Scientist: The surface this antibody Fv covers on the toxin ParE1/3/4, from Sphingomonadales, spans a helical face and the neighbouring strands and loops.

The target sequence, possibly a single domain, is MAHIVRSPAARRDTIEIWRYVAQHDRTAADRLVRLFDSKLTMLRDEPLVGSPRPELATGLRSFVVGRYTLFYCPTGHGIELVRILHAARDIGSEQF

The starting design is VH: QVQLQQWGAGLLKPSETLSLTCGVYGESRGVFSLSWVRQPPGKRLEWIGEIEFTRFKLYHPSLKSRVTISLDMSKNQFSLNLTSVTAADTAVYFCARLDYDPEDYDYPWGQGTLVTVSS VL: DIQMTQSPSFVSASVGDRVTITCRASQGVGNQLAWYQQKPGKAPKLVIYAANRLQSGVPSRFSGSGSGTEFTLTISSLQPEDFATYYCQHFHKYSSFGQGTKLEIK

This is the structural model for those sequences.
Amino acid sequence: MAHIVRSPAARRDTIEIWRYVAQHDRTAADRLVRLFDSKLTMLRDEPLVGSPRPELATGLRSFVVGRYTLFYCPTGHGIELVRILHAARDIGSEQF
Amino acid sequence: QVQLQQWGAGLLKPSETLSLTCGVYGESRGVFSLSWVRQPPGKRLEWIGEIEFTRFKLYHPSLKSRVTISLDMSKNQFSLNLTSVTAADTAVYFCARLDYDPEDYDYPWGQGTLVTVSS
Amino acid sequence: DIQMTQSPSFVSASVGDRVTITCRASQGVGNQLAWYQQKPGKAPKLVIYAANRLQSGVPSRFSGSGSGTEFTLTISSLQPEDFATYYCQHFHKYSSFGQGTKLEIK
Repeated sequence: MAHIVRSPAARRDTIEIWRYVAQHDRTAADRLVRLFDSKLTMLRDEPLVGSPRPELATGLRSFVVGRYTLFYCPTGHGIELVRILHAARDIGSEQF
Repeated sequence: QVQLQQWGAGLLKPSETLSLTCGVYGESRGVFSLSWVRQPPGKRLEWIGEIEFTRFKLYHPSLKSRVTISLDMSKNQFSLNLTSVTAADTAVYFCARLDYDPEDYDYPWGQGTLVTVSS
Repeated sequence: DIQMTQSPSFVSASVGDRVTITCRASQGVGNQLAWYQQKPGKAPKLVIYAANRLQSGVPSRFSGSGSGTEFTLTISSLQPEDFATYYCQHFHKYSSFGQGTKLEIK
């Protein structure tokens, strides 16, 4: 029974990304969120596909979708999505 | 399938502004970025910068002061302006598009435009 | 800025050979790495994206591997149409290309 857990920060990230993109194109904003969900489903089933990011946090992995990065941890029952950040952000361990 | 075609003046004098346009044809909706890349004769490809469909822009730091990339969604076109050109800006210039959907990744490039800056 | 270094700069090989090209990044780029094939007078053509995913329409003899700072492109059995120059490109914030690897027929 693999599943996806979304942290509170990841849920906020998703909403903020949707709102930002929707200012320009609402259909594209919906498509982007669905794309994130599609990739999270793939990562749930194959958690090691992403790249390890131990310099940011223990057990953290990342997967790039265009200019967005999904940060997640494998769990015994799937994955936990920790953050979704845009490539323009200065990314440090304090965000995890 | 998405195709890119590019156009613009190919012969410039020093201090002029390079101006190129890239038209995007075929399926055009989605989440994507549009980039410009150049290749000086006999040298490696050089990334200039990009613009997302949201108008977020990112330029190579070495060119930031001279480069502007713009997107016209109504015409499905994007452009490159590079000011104050010198002979060092002589290159083949390419546009490229990256669709963010990994299962349907389509990363087409334009045909290239040779831009020569007279010495 | 992240510098990309390819090795070797030049490969001379025969049809049917296995060829491996390496790309090293000066800083980690995760899986934000692509490989391109460029023939003279043509635009680059995407071969591999996300370090190891084969682009649609590219023959399965092409494969990519690696993450972080070291990446490889492998052609398992070289064909005549594979003679070209190959570039890696990263997309970690800004972007840059390797210097290229020219693959020529022996």

Colleague: Every structure and binding effect here is computed, not measured. Numbering runs sequentially along each chain. Binder residues carry VH or VL, and all others belong to the target.

Scientist: Would VH Glu52Asp + VH Leu58Phe + VH Tyr100Asn disrupt binding?

Colleague: Yes, severely, by prediction. VH Glu52 hydrogen-bonds to His86, VH Leu58 grazes Arg67, and VH Tyr100 lies against Gly66, Arg67 and Tyr68. The mutant has no reliable pose. Shorter side chains may fall short of those partners, but the three effects are inseparable.

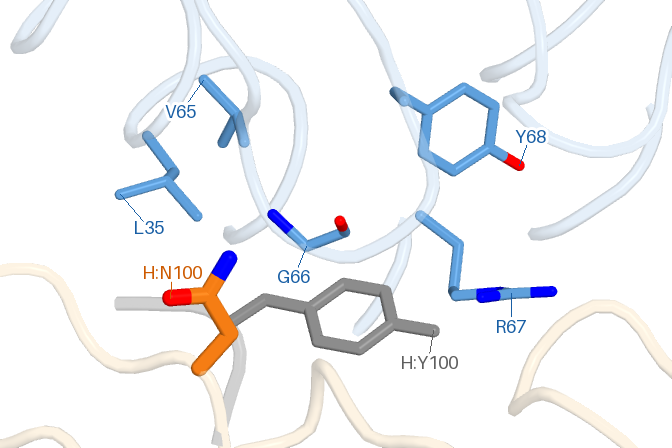
VH Tyr100Asn near Gly66, Arg67 and Tyr68, with the old side chain gray, the new one orange and target residues blue. Each close-up shows one of several predicted models, with close polar atoms joined by dashes; the text follows the consensus of the predictions, so the two can differ.

Scientist: Is binding diminished in the VH Phe53Lys mutant?

Colleague: Yes, it is predicted to be diminished. The lysine trades the ring's packing on Val21 and Ala28 for a salt bridge with Asp25. A charge may sit poorly beside that nonpolar patch.

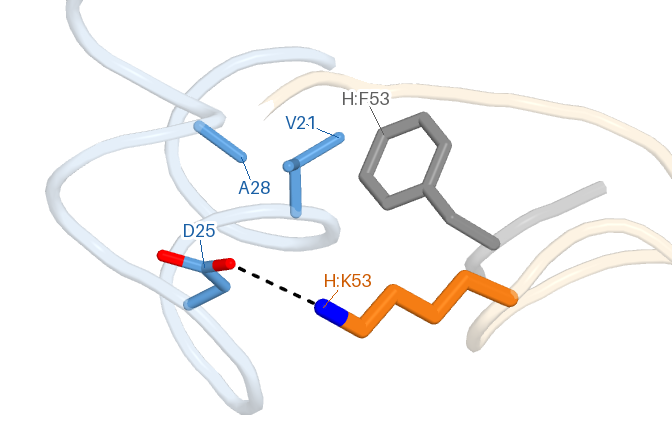
VH Phe53Lys with Val21, Asp25 and Ala28.

Scientist: Is VH Phe53Tyr + VH Asp99Thr + VH Asp101Glu likely to strengthen binding?

Colleague: No, it probably weakens it greatly. In the starting design, VH Phe53 meets Val21 and Ala28, VH Asp101 rests on Leu35, and VH Asp99 has no steady partner. The mutant cannot be placed confidently, so the cause is unclear.

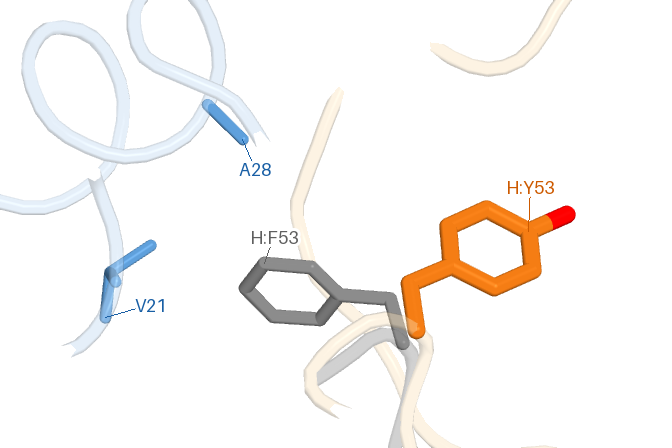
VH Phe53Tyr laid onto the earlier pose, near Val21 and Ala28.

Scientist: Does VH Tyr100Arg impair binding?

Colleague: Yes, predicted binding is badly impaired, with no dependable pose. This lone substitution suggests that the ring against Gly66, Arg67 and Tyr68 matters, and a positive charge beside Arg67 may add repulsion.

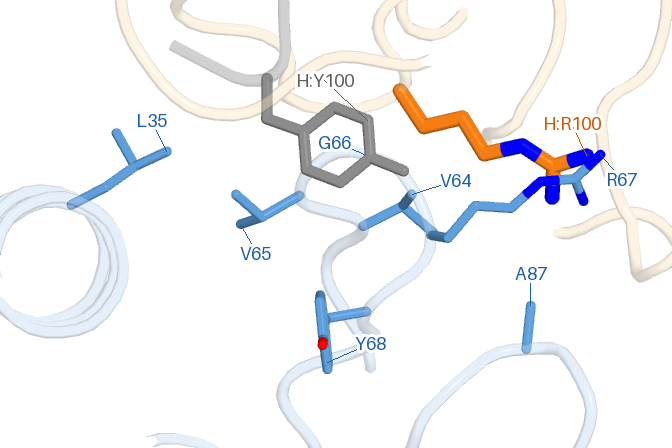
VH Tyr100Arg laid onto the earlier pose, near Gly66, Arg67 and Tyr68.

Scientist: Would VH Asp101Glu + VH Tyr105Glu + VL Gln32Arg disrupt binding?

Colleague: Yes, heavily, in the prediction. The original residues touch Leu35, Gly66 (lightly) and Val64, respectively. Long, charged side chains may suit these nonpolar partners poorly, though without a trustworthy pose that is conjecture.

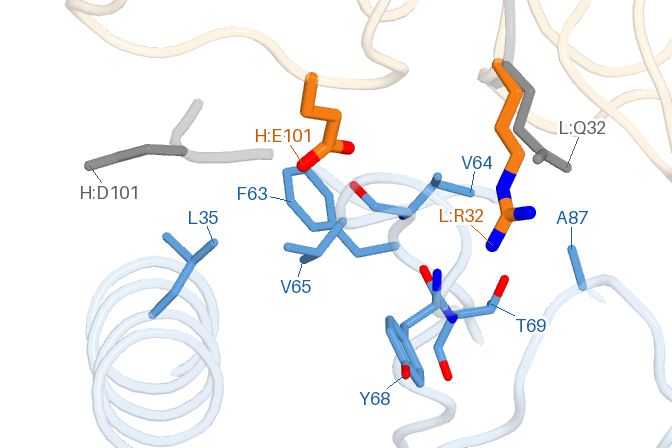
VL Gln32Arg and VH Asp101Glu laid onto the earlier pose, near Leu35, Val64 and Tyr68.

Scientist: Is binding diminished with VH Thr54Ile + VH Phe56Ile + VH Glu103Asp + VL Gln32Phe?

Colleague: No, it is predicted to stay about level. VL Phe32 keeps Val64 and adds Arg67, Tyr68 and Ala87. However, VH Ile54 loses a backbone hydrogen bond to His24, VH Ile56 leaves His86 and Ala88 for Tyr20, and VH Asp103 misses the Lys39 salt bridge. Gains and losses may cancel, and the starting design stays.

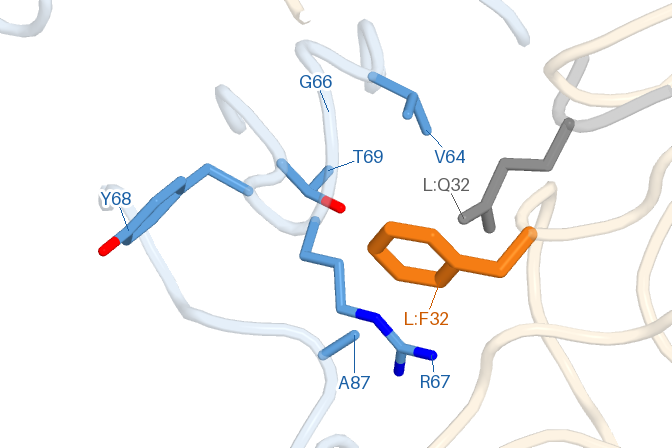
VL Gln32Phe with Val64, Arg67, Tyr68 and Ala87.

Scientist: Is VH Thr54Ser likely to strengthen binding?

Colleague: Yes, the predicted gain is large, making this the best design so far. Serine keeps threonine's packing on Tyr20 and Val21, while VH Arg55 takes over the contact with His24. Removing a methyl group may let CDR-H2 settle better against the helix.

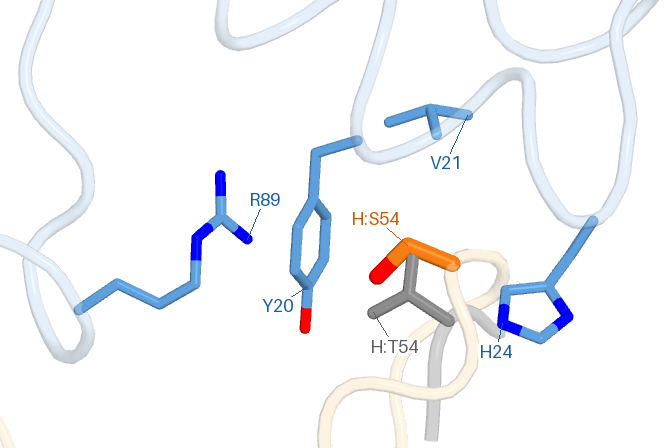
VH Thr54Ser with Tyr20, Val21 and His24.

Scientist: Does VH Gly30Tyr + VH Phe53Trp + VL Gly30Lys + VL Lys93Phe impair binding?

Colleague: Yes, drastically, by prediction, and no credible pose emerges. Larger side chains could crowd the helix around Ala28, and VL Lys30 could repel Arg53. The mutant also replaces VL Lys93, which hydrogen-bonds with Arg67 and Ala87 and leans on Ala88 and Ile91. No single culprit can be named.

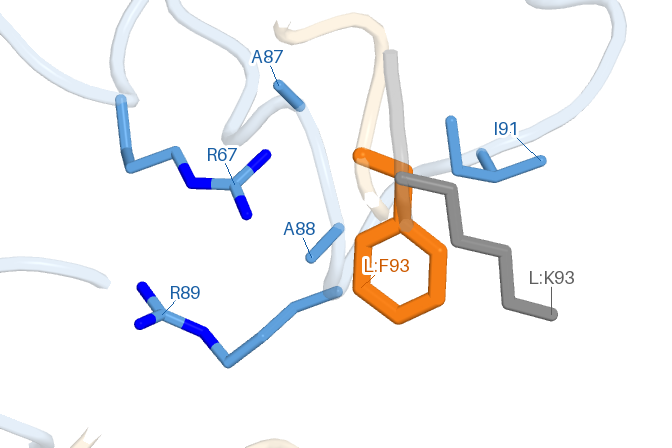
VL Lys93Phe laid onto the earlier pose, near Arg67, Ala87, Ala88 and Ile91.

Scientist: Would VH Phe56Ala + VH Leu98Phe + VL Lys93Arg disrupt binding?

Colleague: Yes, modelled binding weakens. VH Phe56 lies against Tyr20, His86, Ala88 and Arg89, whereas alanine only brushes Tyr20. VL Arg93 swaps the lysine's contacts for a salt bridge with Asp90, and VH position 98 skims Gly66 either way. Lost packing is a plausible cause.

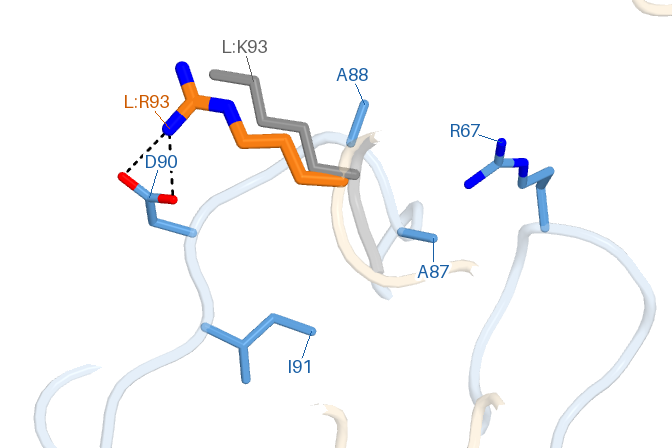
VL Lys93Arg with Ala87, Asp90 and Ile91.

Scientist: Is binding diminished with VH Glu103Asp + VL Asn31Ser?

Colleague: No, it is predicted to be enhanced, and both substitutions carry forward. VH Asp103 forms a salt bridge with Lys39, which the glutamate no longer holds after VH Thr54Ser. VL Ser31 sits more lightly on Ser51 and Val64, VL Gln32 gains a hydrogen bond to Thr69, and VL backbone bonds to Arg67 disappear. Since VH Asp103 misses Lys39 in the earlier mutant, that bridge seems to depend on context.

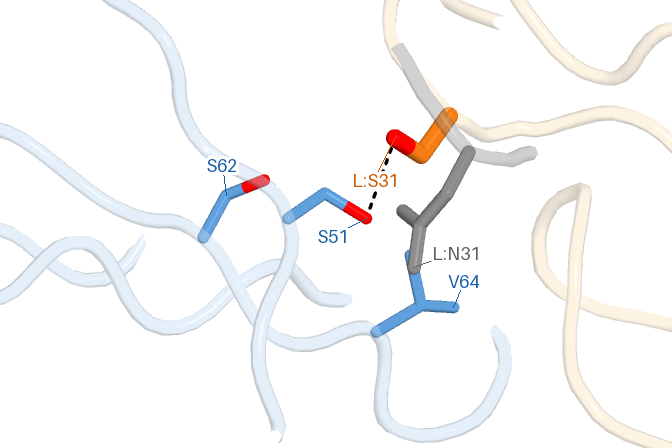
VL Asn31Ser with Ser51, Ser62 and Val64.

Scientist: Is VH Arg29Asp + VL Gly30Leu + VL His92Tyr likely to strengthen binding?

Colleague: Yes, likely, and this becomes the best design so far. Both old VL residues make only glancing contact. Now VL Leu30 packs against Arg53 and Ile91, while VL Tyr92 rests on Ile91 and hydrogen-bonds to its backbone and to Asp90. VH position 29 still just grazes Arg31. Covering the hydrophobic Ile91 may outweigh lost salt bridges to Arg89 and Lys39.

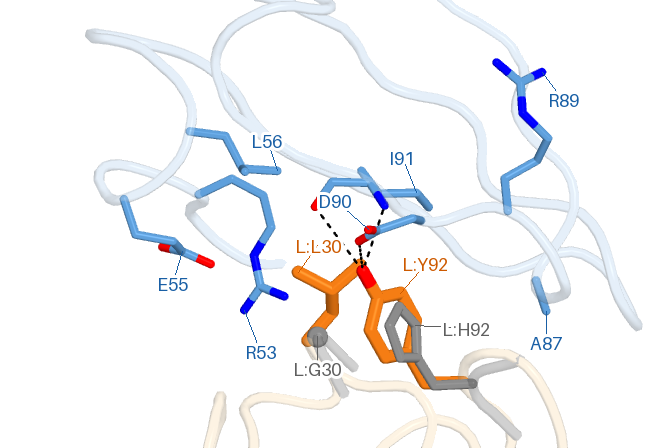
VL His92Tyr and VL Gly30Leu with Arg53, Asp90 and Ile91.

Scientist: Does VH Phe53Gln + VH Asp104Lys + VL Gln32Leu + VL Gln55Leu impair binding?

Colleague: No, it improves predicted binding, and all four carry forward. VL Leu32 exchanges the Thr69 hydrogen bond for nonpolar contact with Val64 and Ala87, which may help. VH Gln53 keeps Ala28 but loses Val21 and Leu32, so a ring there appears dispensable. The other two positions have no steady contact before or after, and credit cannot be divided.

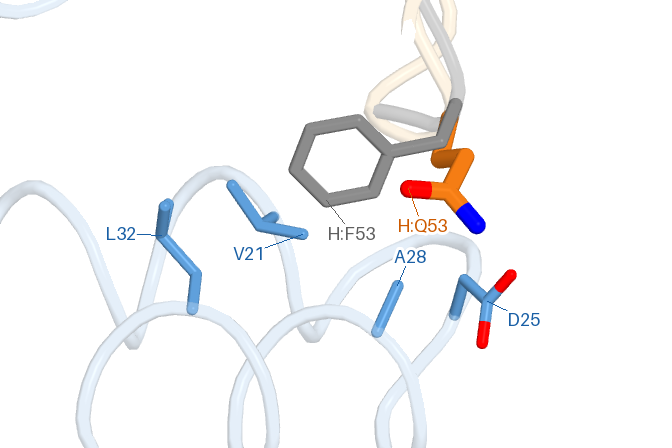
VH Phe53Gln with Val21, Ala28 and Leu32.

Scientist: Would VH Asp29Gly disrupt binding?

Colleague: No, predicted binding looks undisturbed. Either residue only brushes Arg31, so the charge seems to add little. VH Asp29 stays.

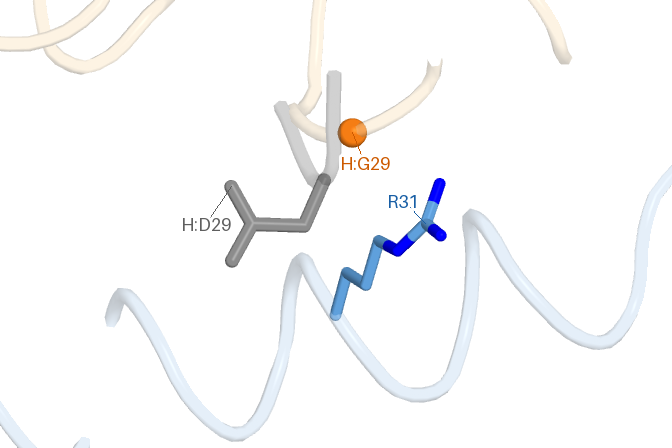
VH Asp29Gly beside Arg31.

Scientist: Is binding diminished with VH Val31Glu + VL Leu30Glu?

Colleague: Yes, sharply, by prediction. VH Glu31 keeps valine's contacts with Arg31 and Leu32, but puts a charge against that leucine. VL Glu30 forms a salt bridge with Arg53 but abandons Ile91, and VL Ser31 loses its hydrogen bond to Arg53. Charge pairing apparently fails to replace hydrophobic packing here.

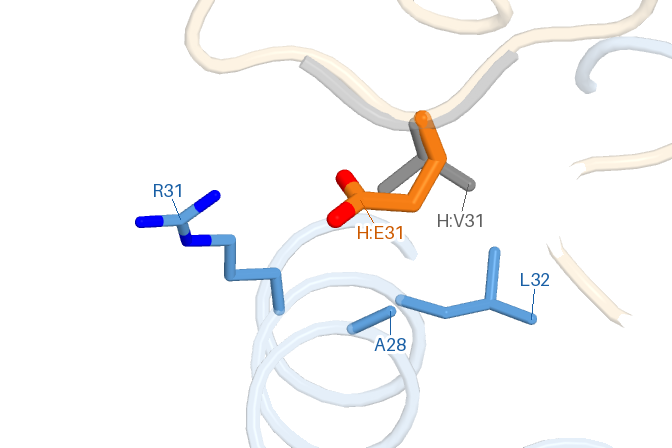
VH Val31Glu with Ala28, Arg31 and Leu32.

Scientist: Is VL Tyr94Ile likely to strengthen binding?

Colleague: No, it is probably neutral. Neither side chain holds a steady target contact, although VH Glu50 regains packing on Arg67. The tyrosine stays.

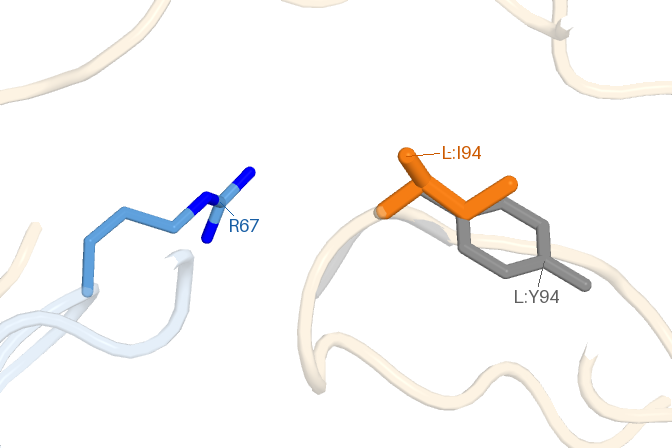
VL Tyr94Ile with Arg67.

Scientist: Does VH Glu50Tyr + VH Glu52Met + VL Leu30Trp + VL Lys93Leu impair binding?

Colleague: Yes, the predicted loss is large, and the pose is uncertain. The substitutions remove side chains that bond with Arg67, His86 and Asp90, respectively VH Glu50, VH Glu52 and VL Lys93, and add bulk beside Arg53 and Ile91. Any of these could contribute.

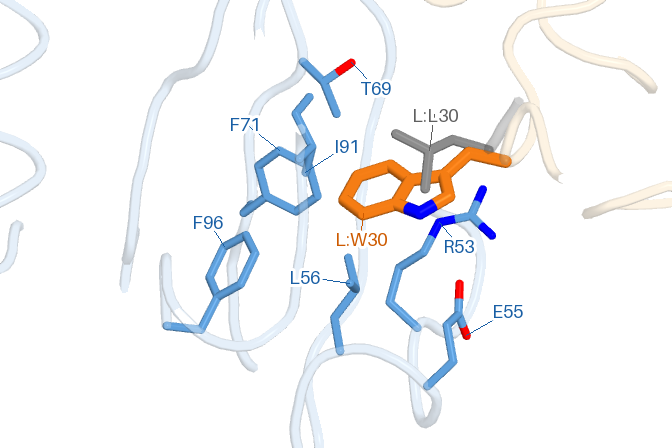
VL Leu30Trp laid onto the earlier pose, near Arg53, Leu56 and Ile91.

Scientist: Which design comes out best overall?

Colleague: The one carrying VH Arg29Asp + Phe53Gln + Thr54Ser + Glu103Asp + Asp104Lys and VL Gly30Leu + Asn31Ser + Gln32Leu + Gln55Leu + His92Tyr. Its predicted binding is far better than the starting design's, with a confidently modelled interface.

Its sequence is VH: QVQLQQWGAGLLKPSETLSLTCGVYGESDGVFSLSWVRQPPGKRLEWIGEIEQSRFKLYHPSLKSRVTISLDMSKNQFSLNLTSVTAADTAVYFCARLDYDPDKYDYPWGQGTLVTVSS VL: DIQMTQSPSFVSASVGDRVTITCRASQGVLSLLAWYQQKPGKAPKLVIYAANRLLSGVPSRFSGSGSGTEFTLTISSLQPEDFATYYCQHFYKYSSFGQGTKLEIK

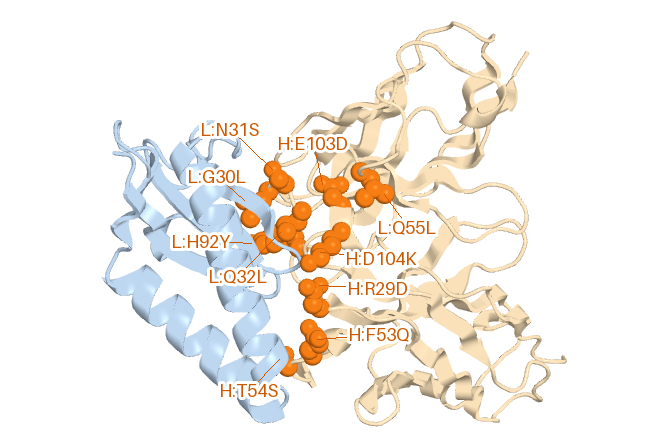
The final complex, with the target pale blue, the binder pale orange and side chains that differ from the start as orange spheres.

Scientist: What does this target want from a binder?

Colleague: Most directly, the predictions favor tyrosine at VH 100, against Gly66, Arg67 and Tyr68, and a small serine at VH 54, beside Tyr20 and Val21. On evidence from combined substitutions, they also favor hydrophobic cover: VH Val31 on Leu32, VH Phe56 on Tyr20, His86 and Ala88, VL Leu32 on Val64 and Ala87, and VL Leu30 and VL Tyr92 on Ile91. The modelled polar anchors are VH Glu50 with Arg67, VH Glu52 with His86, VH Asp101 with Lys39, and VL Lys93 with Asp90.

VH 29 and VL 94 tolerate the changes tried. The predictions argue against arginine at VH 100, lysine at VH 53, replacing several polar anchors with hydrophobic residues at once, and giving up nonpolar packing just to gain a salt bridge.